# Designing a nanobody against Alt a 1

The target is a protein annotated as major allergen Alt a 1, from the fungal family Mortierellaceae; the sequence used may represent a single domain.

Target sequence: MHKSLALLALLAASALAQGDYHMDVYNNANQRLRFYDYKGHRSCFCVKNVQTAKIRNVDVGDAKLFSTKDCTGNFSKLSKGDTRENAQWVNSFSFGDSGRASELADASCPRYTGFQ

Starting nanobody (VHH): QVQLVESGGGLVQAGGSLRLSCAASGSSAKPASMGWYRQAPGKQRELVAVIGSSGWKIYADSVEGRSTISSDNAKNTVYLQLSSLKPEDTAVYYCNAQLDNPRNPDLFDAYWGQGTQVTVSS

Predicted starting complex, target first:
């Protein structure tokens, strides 16, 4: 699992006042995991073990897609509302504007049992 | 040595709700994440929801919109609220915790509970 990540609250509804980052990650079988983080938190999510086919940045702010597993190095921006097809190269992502620092993930990646 | 104790399972009619709890004990280190997985007869164990120590969350599509994961850090307890239950939610639900490996910071040690049965009748 990740060494450090931040997301707290949840579902109370009215999403507009603070905005949440939502990322949909699909595997080769088109099964989906949805990741949530609060705006201002820059958690790094390792998705190396997901077998990612595509990634959709659901609604809030830009995200950074990395080929490393720990959100280091060069990144490709994924704008709000965009989907990145053929995303097998992506091994980690973080939320935040282009150029904002992301938290370092741990070196090992969680297994998403049952989500292949 | 970490021990996870689940509770809150049972028999419920379709459309109903349940709240599952998992209390962690036996370690001075806080888990990096805690979560719930489930296994229905004849199927592989699947992720349901995970919450990280900093508050990030992951949900599987099958429960998104019908589940809420939360934690009480003071009690080292994680909760999964399930609502609008369907017969296909019938499964054994397992609590999972991931802790940093004290010998190798690049690894997590995974711990599992014994499971709690949820049965949703039509």
């Amino acid at each position: 699992m990740h060494k450090s990540l931040a997301l707290l609250a949840l579902l109370a509804a009215s999403a507009l006042a603070q905005g949440d980052y939502h990322m949909d990650v699909y595997n080769n079988a088109n099964q989906r995991l949805r990741f949530y983080d609060y705006k201002g938190h820059r958690s790094c999510f390792c998705v190396k073990n997901v077998q990612t086919a595509k990634i959709r940045n659901v609604d809030v702010g830009d995200a950074k897609l990395f080929s490393t597993k720990d959100c280091t190095g060069n990144f490709s921006k994924l704008s709000k509302g965009d989907t990145r097809e053929n995303a097998q190269w992506v091994n980690s992502f973080s939320f935040g504007d282009s150029g904002r620092a992301s938290e370092l993930a741990d070196a090992s990646c969680p297994r998403y049992t049952g989500f292949q | 040595q970490v021990q996870l104790v689940e509770s809150g399972g049972g028999l419920v009619q379709a459309g109903g709700s349940l709240r599952l709890s998992c209390a962690a004990s036996g370690s001075s280190a806080k888990p990096a994440s805690m979560g719930w997985y489930r296994q229905a007869p004849g199927k592989q164990r699947e992720l349901v929801a995970v919450i990280g120590s900093s508050g990030w969350k992951i949900y599987a599509d099958s429960v998104e919109g019908r589940s809420t994961i939360s934690s009480d850090n003071a009690k080292n307890t994680v909760y999964l609220q399930l609502s609008s239950l369907k017969p296909e939610d019938t499964a054994v639900y397992y609590c999972n915790a991931q802790l940093d490996n004290p010998r190798n910071p690049d690894l997590f040690d995974a711990y599992w509970g014994q499971g709690t049965q949820v049965t949703v009748s039509s």

The site combines a strand running from target Arg32 to Asp37 with nearby Phe45 and loops that include His41 and Tyr112. Residues are numbered sequentially along each chain, without an antibody numbering scheme. All structures and outcomes here come from computational prediction, and none is a laboratory measurement.

In the starting design, binder Lys57, Tyr59 and Asp61 make backbone hydrogen bonds to target Tyr36, Arg34 and Arg32, pairing the chains much as neighbouring strands pair in a sheet. Each trial modifies the current lead, initially this design, and is compared with it.

## CDR2 and CDR3 along the site

Trial 1 combines I58M in CDR2 with D100S, P105W and F108L in CDR3, and predicted affinity is about the same. Binder Met58 keeps isoleucine's contacts with target Leu33, Phe35 and Tyr112. In a shifted pose, binder Ser100 grazes target Ser108, Trp105 gains a backbone hydrogen bond to it, and binder Leu108 leaves the phenylalanine's partner, target Asp106, for Ser108, Cys109 and Pro110. Binder Gln98 gains a hydrogen bond, while Asp61 and Asp106 each lose one. Gains and losses may cancel, and the starting design remains the lead.

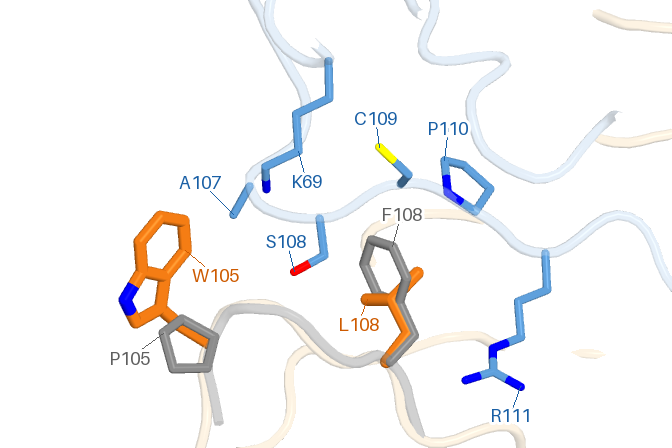
F108L and P105W near target Ser108, Cys109 and Pro110, with the old binder laid onto the new pose; old side chains are gray, new ones orange and target residues blue. These views use one predicted model apiece and draw its polar contacts as dashes; a bond that most other predictions lack is treated as absent in the text.

Trial 2 reverses a CDR2 charge with K57E, leaving predicted affinity essentially unchanged. The pose shifts and binder Asp106 loses a hydrogen bond to target Ser108, but Glu57 retains the backbone bond to target Tyr36. That bond needs no particular side chain, which may explain the tolerance. The substitution is not kept.

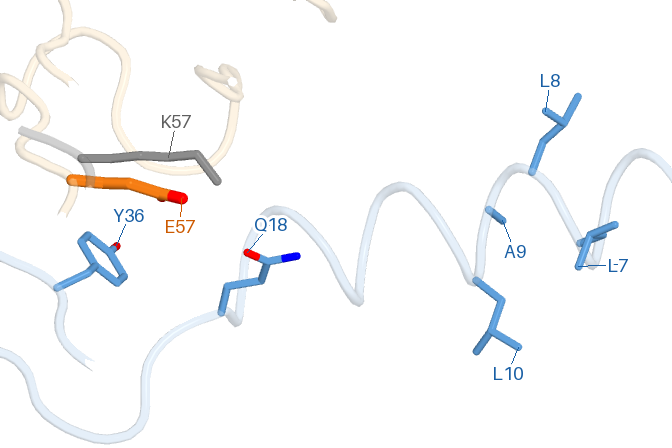
K57E beside target Gln18 and Tyr36.

Trial 3 makes S54T in CDR2, and the variant is predicted to bind about as tightly as the current lead. Threonine adds a methyl group while keeping the hydroxyl, and like serine it only brushes target His41 and Ser43. The lead stays as it is.

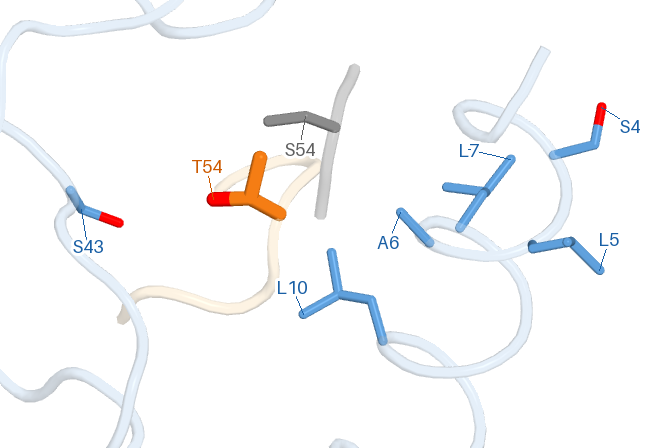
S54T with target Ser43 and residues from Ser4 to Leu10.

Trial 4 joins S54T to Q98L, L107K and F108L in CDR3, and predicted affinity increases. The pose shifts, binder Thr54 forms a backbone hydrogen bond with target His41, and binder Lys57 settles against target Tyr36. None of the new CDR3 residues holds a steady contact: position 98 had none before, 107 loses a light touch on target Ser108, and 108 lets go of target Asp106.

Since S54T alone made no appreciable difference, the CDR3 changes may help indirectly by letting CDR2 seat differently, but no single substitution can take the credit. All four enter the new lead.

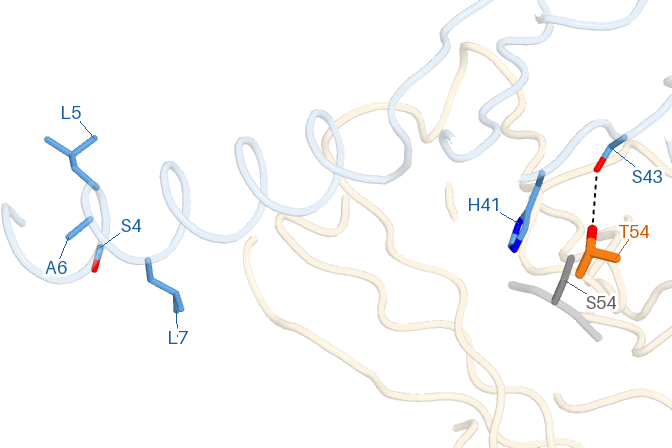
S54T near target His41 and Ser43.

## CDR3 and the target's C-terminal loop

Trial 5 introduces L98Y, with little effect on predicted affinity. Binder Leu98 has no steady partner, whereas the larger tyrosine just reaches target Pro110 and Arg111. The pose also shifts, bringing binder Trp56 against target Asp37. These additions seem too peripheral to matter, and Leu98 stays.

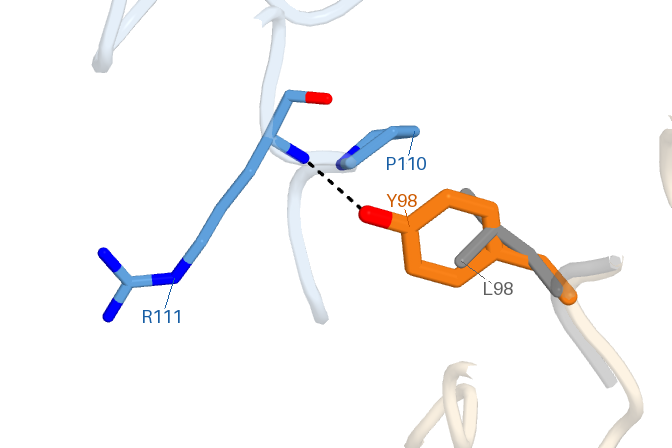
L98Y near target Pro110 and Arg111, with the old binder laid onto the new pose.

Trial 6 makes P105L, which is expected neither to help nor to hurt. Neither residue engages the target consistently, although binder Arg45 gains a contact with target Thr113. Proline's rigidity appears dispensable here, but the lead is unchanged.

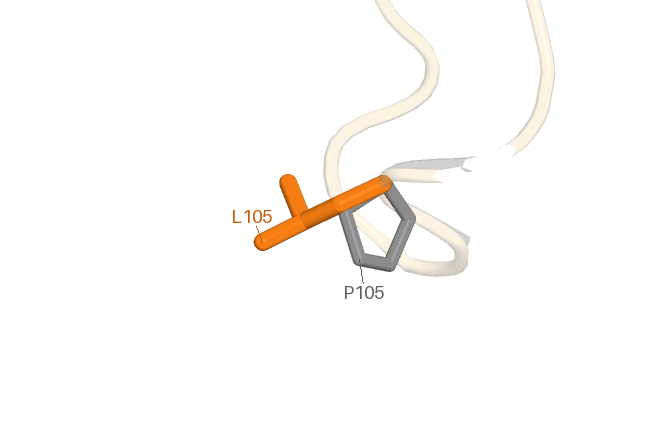
P105L, with the old binder laid onto the new pose and no target residue close enough to draw.

## CDR2 and the target's hydrophobic residues

In trial 7, G55A leaves predicted affinity about level. Alanine's methyl group rests against target Tyr38, which glycine only skims, while binder Tyr59 loses its hydrogen bond and packing with target Gln18. There is evidently room for a small side chain in the model, but no net benefit, so Gly55 remains.

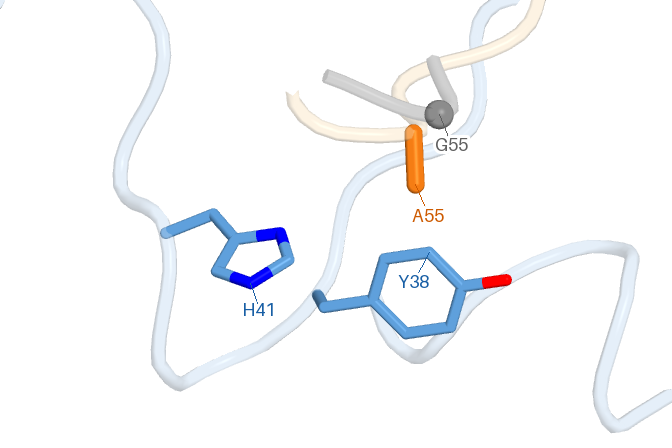
G55A beside target Tyr38 and His41.

Trial 8 makes I58L, and the variant is predicted to bind far more weakly. Leucine touches the same target residues as isoleucine, Leu33, Phe35 and Tyr112, so the contacts alone do not explain the drop. The two side chains are isomers, but leucine branches one carbon farther from the backbone and may fit this hydrophobic cluster poorly. Flexible, unbranched methionine could adapt more easily, which would fit its tolerance among the substitutions of trial 1. Ile58 is retained.

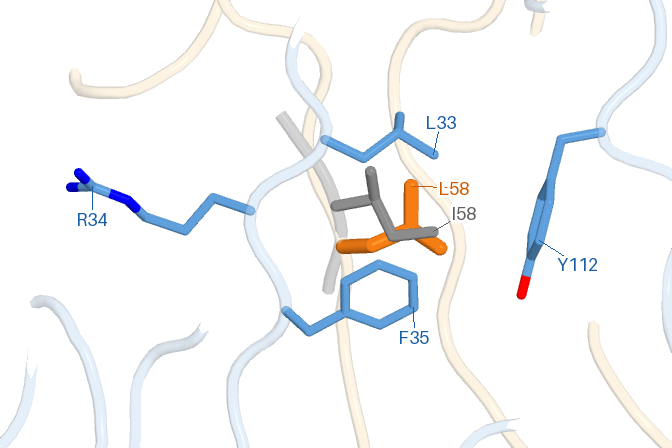
I58L among target Leu33, Arg34, Phe35 and Tyr112.

## CDR3 and the strand edge

Trial 9 introduces D106Y in CDR3, and predicted affinity hardly moves. Binder Asp106 has no steady contact in the current lead. In a shifted pose, tyrosine lies against target Leu104 and forms a backbone hydrogen bond with target Ala107. The extra contacts bring no net gain, and the substitution is set aside.

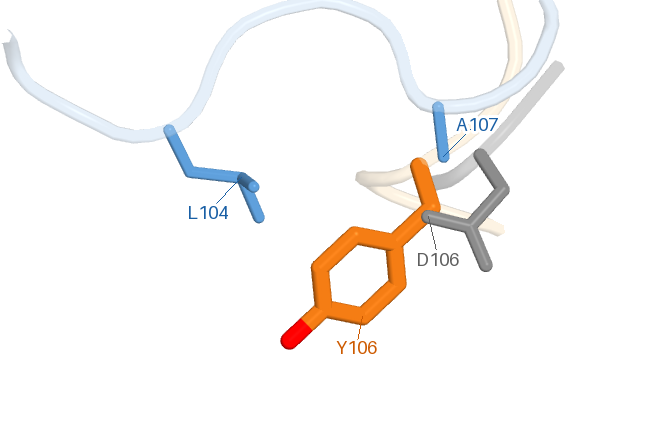
D106Y near target Leu104 and Ala107, with the old binder laid onto the new pose.

Trial 10 makes D106G at the same position, and predicted affinity is higher. Glycine itself only grazes target Ala107, but binder Leu108 now rests against target Asp106. Removing a negative charge near that aspartate could contribute, yet tyrosine removed it too, without benefit. A more plausible inference is that glycine's small size or backbone freedom lets the loop settle. D106G is carried forward.

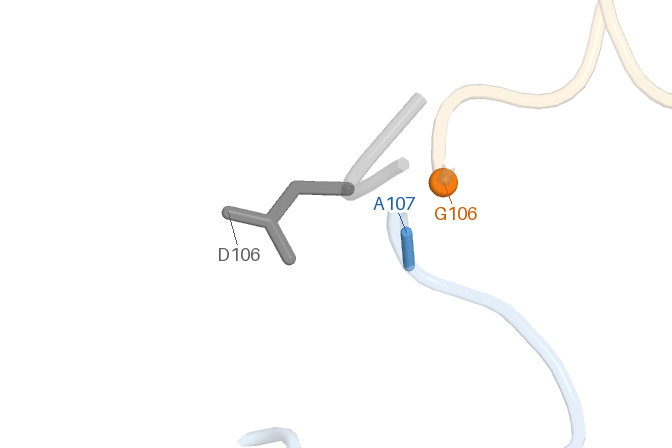
D106G near target Ala107, with the old binder laid onto the new pose.

Trial 11 combines Y59N in CDR2 with L98T, G106N and L108W in CDR3, giving much the same predicted affinity. Binder Asn59 keeps the backbone bond to target Arg34 and the contact with Tyr36, but lacks tyrosine's contact with Gln18. As the pose shifts, binder residue 98 trades a light touch on target Asp106 for one on Arg111, Asn106 loses touch with target Ala107, and Trp108 lies against target Ser108 and Arg111 instead of Asp106. Binder Asp61 also loses its salt bridge to target Arg32. Opposing effects may be hidden here, and none of the four is kept.

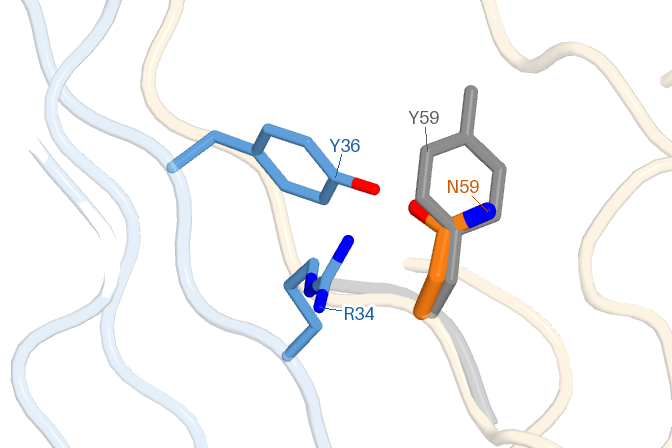
Y59N beside target Arg34 and Tyr36, with the old binder laid onto the new pose.

## The paired strands and their surroundings

With K57M, the variant in trial 12 is predicted to bind more tightly. Methionine gives up lysine's hydrogen bonds to target Tyr38 and the backbone of Ala17, while keeping both the backbone bond and the packing with Tyr36. Binder Glu64 also gains a salt bridge to target Arg32.

Methionine can cover an aromatic ring without the cost of stripping water from a charged group. That explanation would also fit trial 2, where exchanging one charge for another gained nothing. Met57 joins the lead.

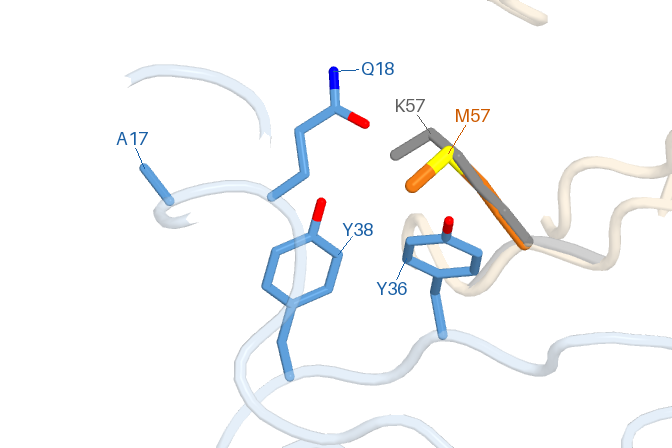
K57M with target Ala17, Gln18, Tyr36 and Tyr38.

Trial 13 combines S28T in CDR1 with M57K, L98V and G106D, and predicted affinity decreases sharply. Binder positions 28 and 98 have no steady contacts before or after. Binder Lys57 keeps the contacts with target Tyr36 and regains its hydrogen bond to Tyr38, while binder Asp106 loses glycine's touch on target Ala107. Undoing two favorable substitutions probably contributes to the decline, although the other two cannot be ruled out. The current lead stands.

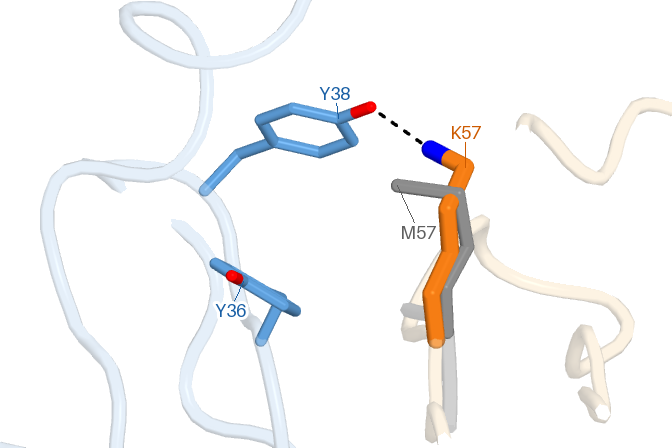
M57K beside target Tyr36 and Tyr38.

Trial 14 makes Y59T, with no clear change in predicted affinity. Threonine preserves the backbone bond to target Arg34 and the packing with Tyr36, and adds a hydrogen bond to Tyr36. An aromatic ring seems unnecessary at this binder position, but the new bond offers no evident advantage, so Tyr59 stays.

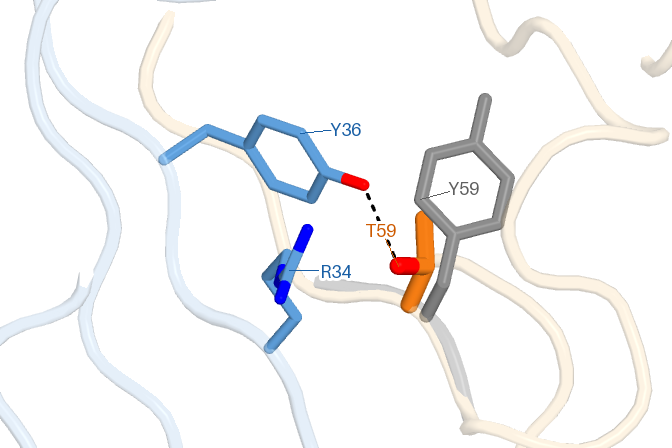
Y59T beside target Arg34 and Tyr36.

Trial 15 combines T54V, G55P, I58W and L98Q, and predicted affinity is much lower. The variant cannot be placed reliably on the target, so its contacts are unknown. In the current lead, binder Thr54 bonds to target His41, Gly55 skims Tyr38, Ile58 meets Leu33, Phe35 and Tyr112, and Leu98 has no steady partner. Tryptophan may overfill the hydrophobic cluster and proline may distort the CDR2 turn, but the effects cannot be separated. None is adopted.

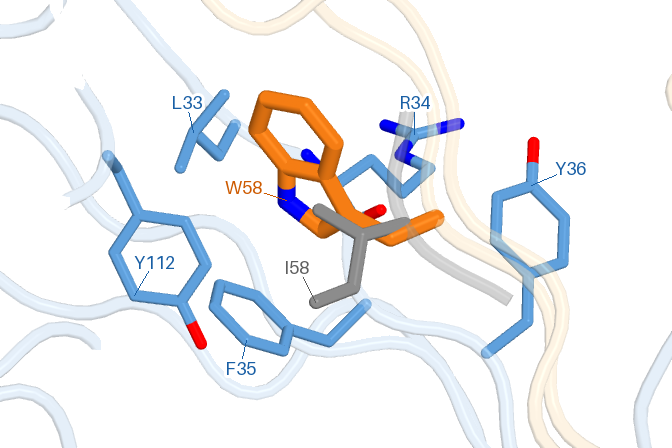
I58W near target Leu33, Phe35 and Tyr112, with the variant laid onto the earlier design's pose.

Trial 16 makes Y59I, and predicted affinity holds roughly steady. Isoleucine maintains the backbone bond to target Arg34 and the contact with Tyr36, although binder Leu47 loses contact with target Tyr112. Position 59 again appears to rely mainly on its backbone, and the lead is unchanged.

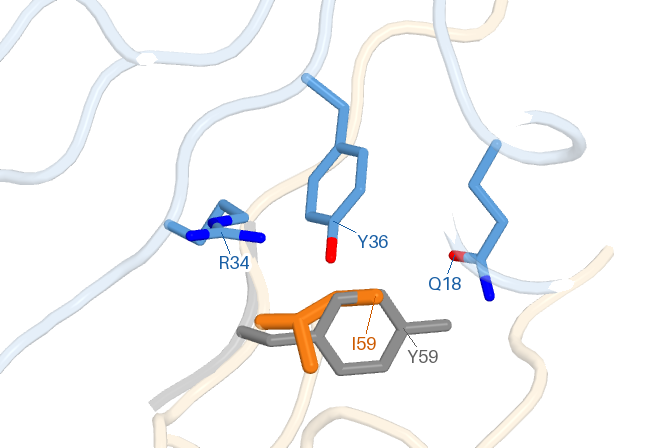
Y59I with target Gln18, Arg34 and Tyr36.

## What the target asks of a binder

The best design overall comes from trial 12 and carries S54T, K57M, Q98L, D106G, L107K and F108L. It is predicted to bind far more tightly than the starting nanobody, and its interface is modelled with confidence.

Final sequence: QVQLVESGGGLVQAGGSLRLSCAASGSSAKPASMGWYRQAPGKQRELVAVIGSTGWMIYADSVEGRSTISSDNAKNTVYLQLSSLKPEDTAVYYCNALLDNPRNPGKLDAYWGQGTQVTVSS

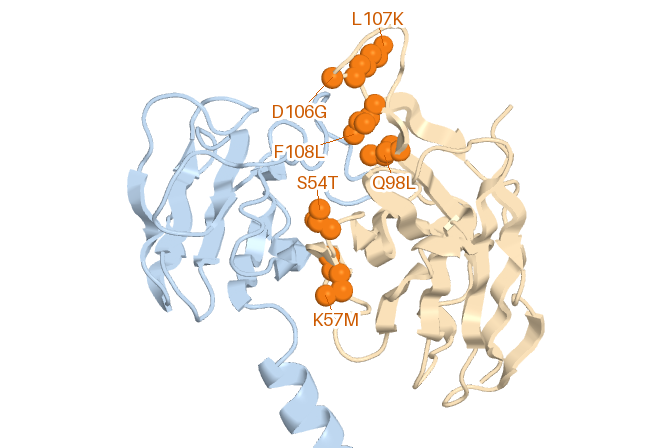
The whole final complex, with the target pale blue, the binder pale orange and side chains that differ from the start as orange spheres.

The predictions favor an interface carried by CDR2 and the neighbouring framework, with binder positions 57, 59 and 61 paired through their backbones to target Tyr36, Arg34 and Arg32. They favor isoleucine at 58 against target Leu33, Phe35 and Tyr112, and uncharged methionine at 57 against Tyr36. Position 59 accepts aromatic, aliphatic or small polar side chains.

Around this core, binder Asp61 and Glu64 complement target Arg32 and Arg34, Trp56 covers target Phe45, Leu47 meets target Tyr112 and Thr113, and Thr54 bonds to target His41. The acidic residues, Trp56 and Leu47 are never varied, so their importance is inferred from contacts alone. In CDR3, glycine is favored at 106, while added contacts from larger side chains bring no net predicted gain.

The changes to avoid are leucine at 58, the combination that restores charges at 57 and 106, and the combination that places proline at 55 and tryptophan at 58.